# An antibody Fv against a Micromonospora anti-sigma factor antagonist

Our starting design was an antibody Fv, with both chains resting against an anti-sigma factor antagonist from Micromonospora, or possibly one domain of it.

The target: MSVVGDRFVSMEQRDDRLHMEITVADHAVEMRATGEVDIATVGAFRSALWAAPARPALRLDLSGVSLLSAAGVRALVAAHLRVRARGGELVLLRPDPVVERVLRATGLHRVIPIVDPCSDRELVPC

The starting design: VH: QVQLQQPGAELVKPGTSMKLSCKASGYDITGHFMHWVKQRPGQGLEWIGMIQPLLGFIKYNENFKSKATLTVDKSSSTAYMQFSSLTSEDSAVYYCVRDYDDESDSSLLFLYWGQGTTLTVSS VL: DIVLTQSPASLAVSLGQRATISCRASESVIWSGEIGLHWYQQKPGQPPKLLIFRASSLQSGIPVRFSGSGSRTDFTLTINPVEADDVATYYCHQGNPNSLTFGSGTKLEIK

Backbone model:
Amino acid sequence: MSVVGDRFVSMEQRDDRLHMEITVADHAVEMRATGEVDIATVGAFRSALWAAPARPALRLDLSGVSLLSAAGVRALVAAHLRVRARGGELVLLRPDPVVERVLRATGLHRVIPIVDPCSDRELVPC
Amino acid sequence: QVQLQQPGAELVKPGTSMKLSCKASGYDITGHFMHWVKQRPGQGLEWIGMIQPLLGFIKYNENFKSKATLTVDKSSSTAYMQFSSLTSEDSAVYYCVRDYDDESDSSLLFLYWGQGTTLTVSS
Amino acid sequence: DIVLTQSPASLAVSLGQRATISCRASESVIWSGEIGLHWYQQKPGQPPKLLIFRASSLQSGIPVRFSGSGSRTDFTLTINPVEADDVATYYCHQGNPNSLTFGSGTKLEIK
Repeated sequence: MSVVGDRFVSMEQRDDRLHMEITVADHAVEMRATGEVDIATVGAFRSALWAAPARPALRLDLSGVSLLSAAGVRALVAAHLRVRARGGELVLLRPDPVVERVLRATGLHRVIPIVDPCSDRELVPC
Repeated sequence: QVQLQQPGAELVKPGTSMKLSCKASGYDITGHFMHWVKQRPGQGLEWIGMIQPLLGFIKYNENFKSKATLTVDKSSSTAYMQFSSLTSEDSAVYYCVRDYDDESDSSLLFLYWGQGTTLTVSS
Repeated sequence: DIVLTQSPASLAVSLGQRATISCRASESVIWSGEIGLHWYQQKPGQPPKLLIFRASSLQSGIPVRFSGSGSRTDFTLTINPVEADDVATYYCHQGNPNSLTFGSGTKLEIK
């Protein structure tokens, strides 16, 4: 694959279905996913999670995620295991109701904390 | 209704390898966490590990990482724990336990227990 | 690892009296916004049976004479009144998926 300016139009359109933003702080990596996580985009999702530097927390904001496939769920498991192996904790923030239902139906909420900082379900202050 | 069926007793010699079974009925074994718990005679409970095949999730207590291997066979609805090399310290009752799966609960808790397999490792 | 310290190790109580069993955690047992402290009863030759979950919620089919209380690190199981059927060993358990641990147990006997 070669890169030439706007030369990634079709790759950018596949990547544009999923956008990943990363902010690194002393005690946490803050990450936001926007779009759809499915078989076509999960590679980008995994790559962003893998690239996160080690911190006590990796906080992944899912509020912009409209679809989370089985492949996306497995990518979250892999990220969780990697973050734990490096001494940190993966935390999922603000999944919309559809995504949260997927996380709970698969049982992932039993091993990865799900929080909403501005919800009555949250213990973390806004 | 969830049921977990285990053999009642197994007698084996030291140094052998063995696979304990736990046959699940009343649910899809691949979609839920299965735990294994050890209890030596007159002693407390030790968590060995857990497996959830659909998630691709396996986690071991560090004390058992070199001793036990957890697997699930979907076609027979059977969970297995295989020992690497048995010693007299492995003589215990071993329980398989299905995690309670209420979507409203977040922490792991043990509702559905097998009857346990009494493993005796003796010359 | 979260260490659970139960006291006493054994307890003898007269029929009709109150039994109190303590469980102390080395750190908070709150995980993902919930108290992950549970109580089990085990009779000889049987698997453990869930009595109380999330510190204070009574499991279906368990008599109301069993109750639980506590917060963060200090928890109590109370049996009042004690009946002959309550002779068993009682365990606390915390369900943090990163450090699943049990208390050492408390054996209840009738005087």

Numbering runs sequentially along each chain. Nothing was measured in a lab: every structure and outcome here was computed.

Heavy CDR-H3 lay along target R104, H109 and R110, with heavy D99 forming a salt bridge to that last arginine. Heavy CDR-H2 reached target R74, V77 and T106. Target V111 sat among heavy F33, M50 and F57 and light W31 and P97, while light W31 and S32 covered target P113. Each round then mutated the running best.

## CDR-H2, CDR-H3 and CDR-L3

Round 1 combined heavy L55→I, G56→L and F57→Q. Against the target, this variant was predicted to perform far worse than the running best. Heavy L55 had rested on target V77 and L108, heavy F57 on target V111, and the glycine had only grazed target V77. The variant could not be placed reliably. Losing an aromatic ring or a flexible glycine might explain that, but we cannot separate the mutations.

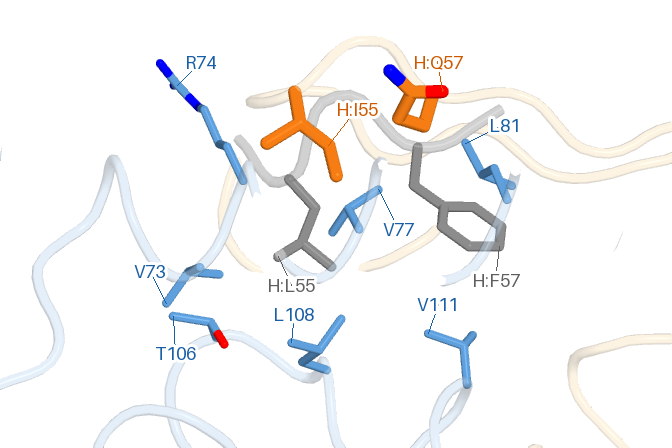
Heavy L55→I and F57→Q on the earlier pose near target V77, L108 and V111, with old side chains gray, new ones orange and target residues blue. Dashes in these pictures mark polar contacts in a single prediction; the description keeps to bonds found in a majority of the models.

Round 2 tried heavy S106→N, which probably left the binder gripping more tightly, as modelled. The serine had only brushed the target, whereas asparagine hydrogen-bonded to target R104. Its longer amide plausibly closed the gap to the arginine. This became the running best.

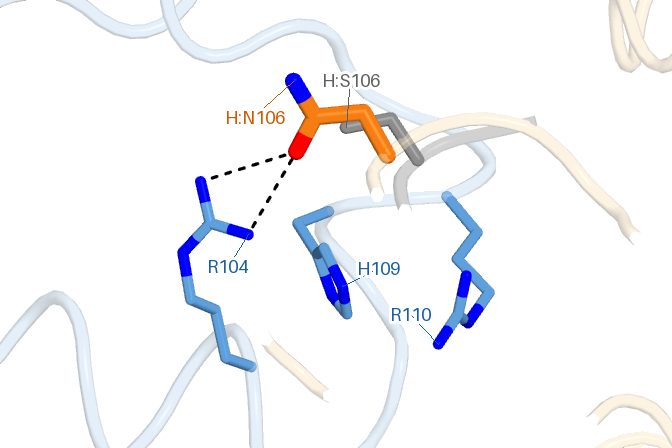
Heavy S106→N beside target R104, H109 and R110.

Round 3 made light P97→V, and the computed binding verdict was unfavorable. Valine touched target V111 just as proline had, but neighboring light N98 lost its hydrogen bond to target R84, and heavy F57 left target H80. Proline's rigid ring may have held CDR-L3 in shape, so it stayed.

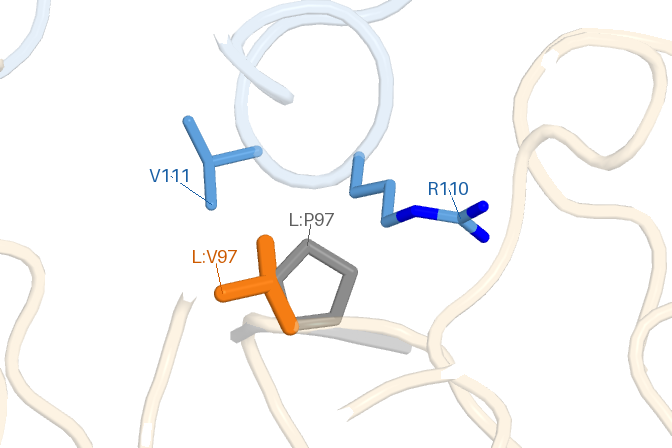
Light P97→V beside target R110 and V111.

Round 4 paired heavy F57→Y with E103→P. With these adopted, the target was expected to be held more tightly. Tyrosine kept the contacts with target L81 and V111, though not H80. Proline, like glutamate, lay against target R104 and made backbone hydrogen bonds to target R104 and H109. The acid was evidently dispensable, and proline may have stiffened the loop, though neither mutation can claim the gain alone. Both were carried forward.

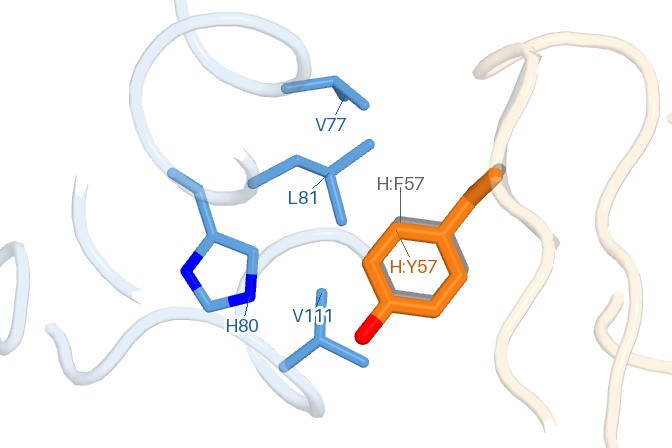
Heavy F57→Y among target V77, H80, L81 and V111.

## The heavy loops and CDR-L1

Round 5 brought heavy D105→N, heavy L109→W and light W31→D. This variant was predicted to perform far worse than the running best. Light W31 had spanned target R110 through P113, heavy D105 had made backbone hydrogen bonds to target H109 and R110, and heavy L109 had no lasting contact. No dependable pose emerged. Replacing a broad ring with a small acid on a largely nonpolar patch is my suspect, but it was not isolated.

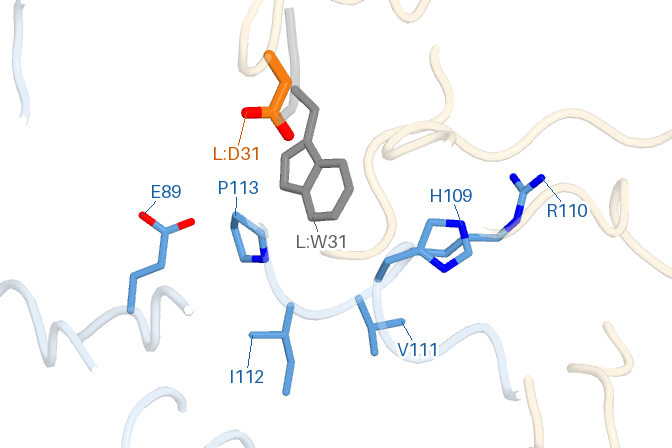
Light W31→D on the earlier pose, near target R110, V111, I112 and P113.

Round 6 made heavy F33→L, heavy L54→Y and light S32→T, which probably left binding much weaker in the model. Heavy F33 had touched target G107 and V111, heavy L54 had a backbone hydrogen bond to target R74, and light S32 had met target P113. With the variant's placement uncertain, we cannot tell which change of shape mattered.

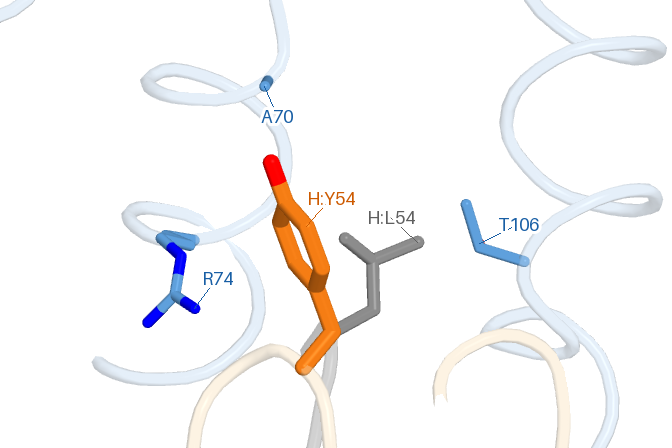
Heavy L54→Y on the earlier pose, near target A70, R74 and T106.

Round 7 combined heavy L54→Y with N106→W, and the predicted verdict was strongly unfavorable. Tyrosine traded the backbone bond to target R74 for contact with target T106. Tryptophan spread over target R104, H109 and I114 and made a backbone bond to target R110, but gave up asparagine's hydrogen bond to target R104. Light S32 also left target P113. Perhaps the bulky rings shifted the binder; both were discarded.

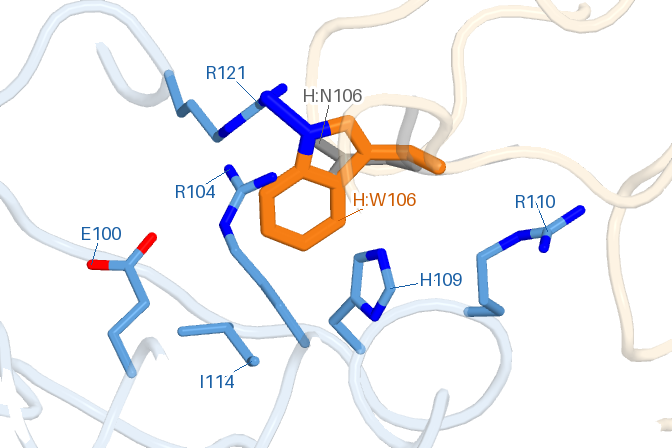
Heavy N106→W near target R104, H109, R110 and I114.

Round 8 made heavy T30→A, D105→S and L108→M. With these in place, a tighter hold on the target was predicted. Heavy position 30 stayed clear of the target, serine kept the backbone bonds to target H109 and R110, and methionine replaced leucine against target R110. That arginine also gained contact with heavy F33 and a backbone bond from heavy N106, while losing one from heavy D102. Flexible methionine may have let it settle, but the credit belongs to the trio, which became the running best.

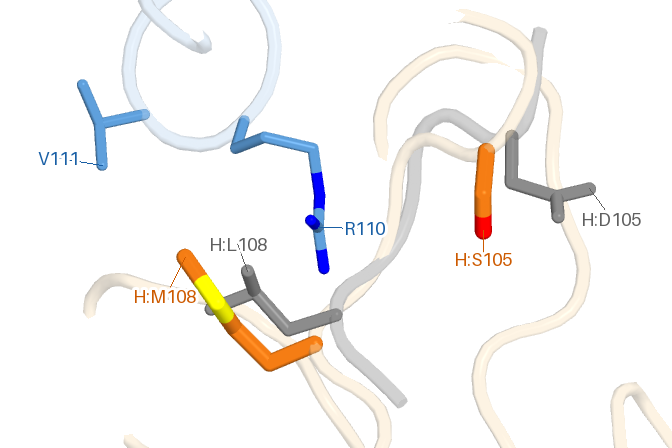
Heavy D105→S and L108→M with target R110 and V111.

## CDR-H2 and the light-chain contacts

Round 9 tried heavy L54→G, predicted to perform on par with the running best. Contact with target T106 disappeared, while the backbone bond to target R74 survived. The side chain apparently contributed little, and leucine was retained.

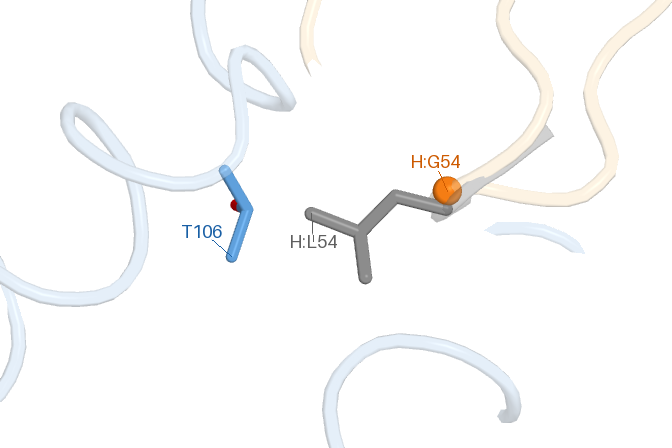
Heavy L54→G beside target T106.

Round 10 paired light S32→K with N98→S, probably leaving the modelled binder far more loosely attached. Lysine exchanged serine's contact with target P113 for a hydrogen bond to the backbone of target H109. Light position 98 lost touch with target R84, and heavy K59 came close to that like-charged arginine. This round alone could not apportion the loss.

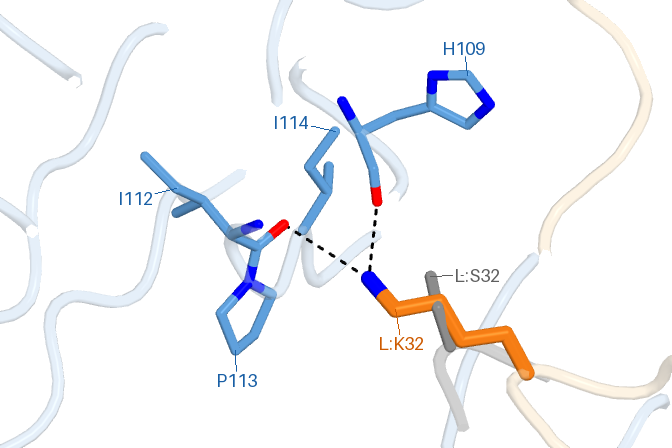
Light S32→K near target H109, I112, P113 and I114.

Round 11 combined heavy Y57→N, heavy S104→T and light N98→D. The computed binding verdict was heavily unfavorable. Heavy Y57 had covered target V77, L81 and V111, heavy S104 had skimmed target R104, and light N98 had leaned on target R84. The model found no trustworthy arrangement. As in round 1, an amide had replaced the ring over a hydrophobic patch, which is suggestive, although other mutations accompanied it both times.

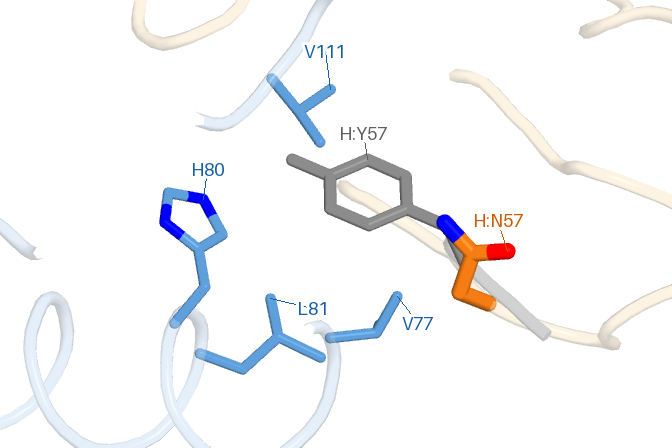
Heavy Y57→N on the earlier pose, near target V77, H80, L81 and V111.

## Around target R110 and P113

Round 12 tried heavy M108→W. Were it adopted, the target would be held more weakly, according to the prediction. Tryptophan still touched target R110, but heavy F33 moved off that arginine onto target G107, and heavy P103 lost its backbone bond to target H109. The rigid ring may have crowded a space that suited leucine and methionine.

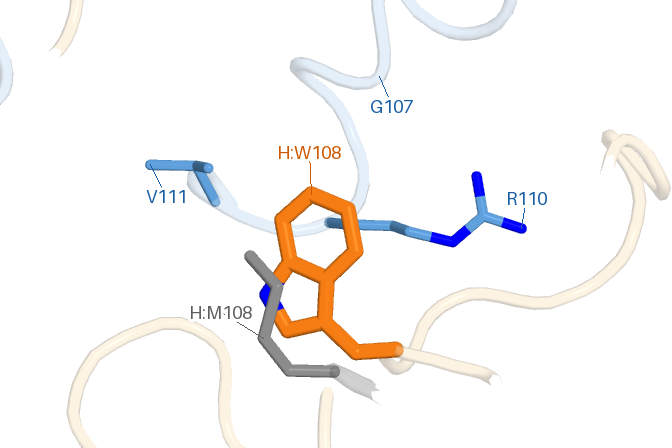
Heavy M108→W near target G107, R110 and V111.

Round 13 tested light S32→K alone, and it was predicted to perform far worse than the running best. Lysine left target P113 and hydrogen-bonded to the backbone of target I114. Meanwhile heavy F33 lost contact with target R110, and heavy S105 and N106 lost their backbone bonds to it. Lysine was therefore enough for a loss like round 10's, perhaps by dislodging the binder.

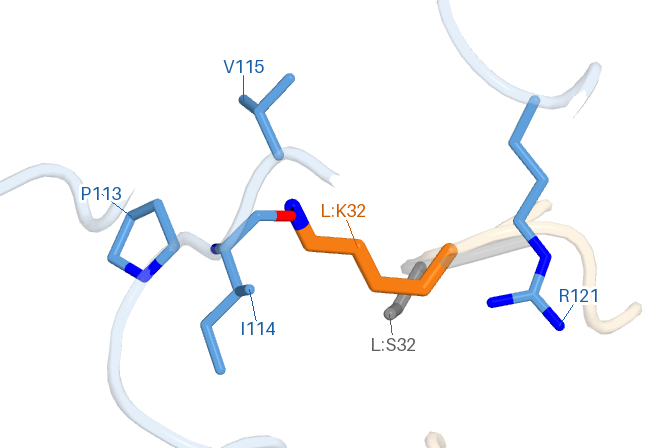
Light S32→K near target P113, I114 and V115, with the old binder laid onto the new pose.

Round 14 made heavy H32→S, which probably left predicted binding about as tight as before. Neither residue steadily touched the target. The backbone bond from heavy L54 to target R74 vanished at no apparent cost, suggesting it was minor. Histidine stayed.

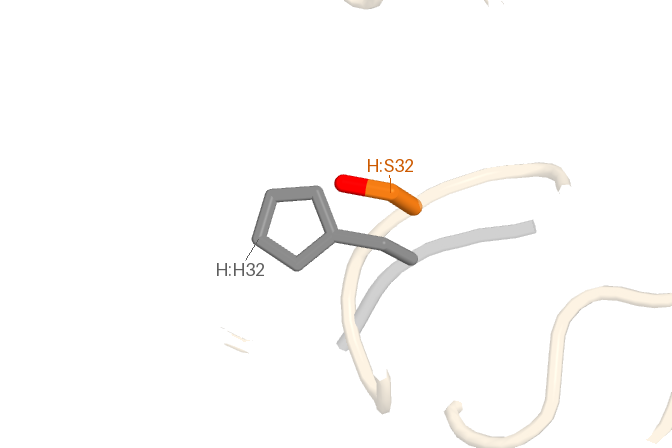
Heavy H32→S, with no target residue close enough to draw.

Round 15 tried light S32→D, and the predicted verdict was sharply unfavorable. Aspartate lost serine's contact with target P113 and only grazed target H109 and I114. Light W31 left target I112, and heavy N106 lost its bond to target R104. Since both charges fared poorly, this spot seems to prefer something small and neutral.

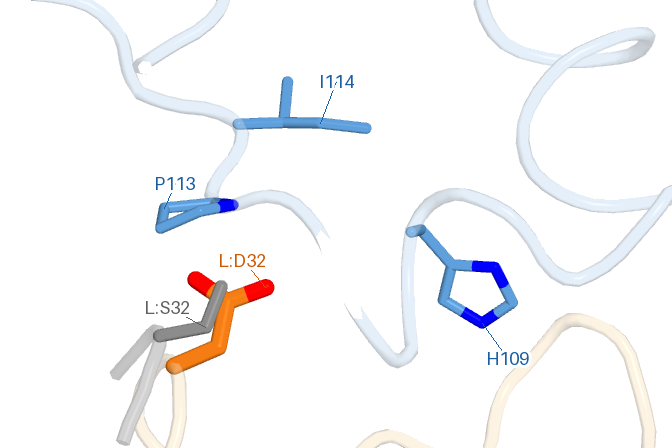
Light S32→D near target H109, P113 and I114.

## The interface as a whole

The overall best came from round 8, carrying heavy T30→A, F57→Y, E103→P, D105→S, S106→N and L108→M. It had a confidently modelled interface and was predicted to bind far better than the start.

Its sequence: VH: QVQLQQPGAELVKPGTSMKLSCKASGYDIAGHFMHWVKQRPGQGLEWIGMIQPLLGYIKYNENFKSKATLTVDKSSSTAYMQFSSLTSEDSAVYYCVRDYDDPSSNSMLFLYWGQGTTLTVSS VL: DIVLTQSPASLAVSLGQRATISCRASESVIWSGEIGLHWYQQKPGQPPKLLIFRASSLQSGIPVRFSGSGSRTDFTLTINPVEADDVATYYCHQGNPNSLTFGSGTKLEIK

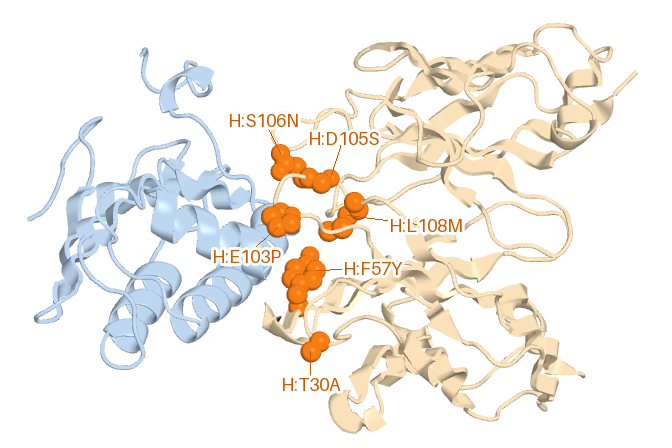
The whole final complex, with the target pale blue, the binder pale orange and side chains that differ from the start as orange spheres.

So what does this target want? The predictions favor enclosing target R110 with the heavy D99 salt bridge, CDR-H3 backbone hydrogen bonds and a flexible nonpolar side chain at heavy 108. They favor asparagine at heavy 106 to reach target R104, while heavy 103 and 105 need no acid.

On the nonpolar side, they favor proline at light 97 beside target V111 and a small, neutral serine at light 32 against target P113. The aromatics at heavy 33, heavy 57 and light 31 also look worth keeping around target V111, though they were only changed in combinations. Heavy 32 and 54 tolerated smaller residues.

The predictions argue against either charge at light 32, valine at light 97, tryptophan at heavy 108 and, less certainly, bulky rings at heavy 54 and 106. A new contact did not appear to compensate when the surrounding fit was disturbed.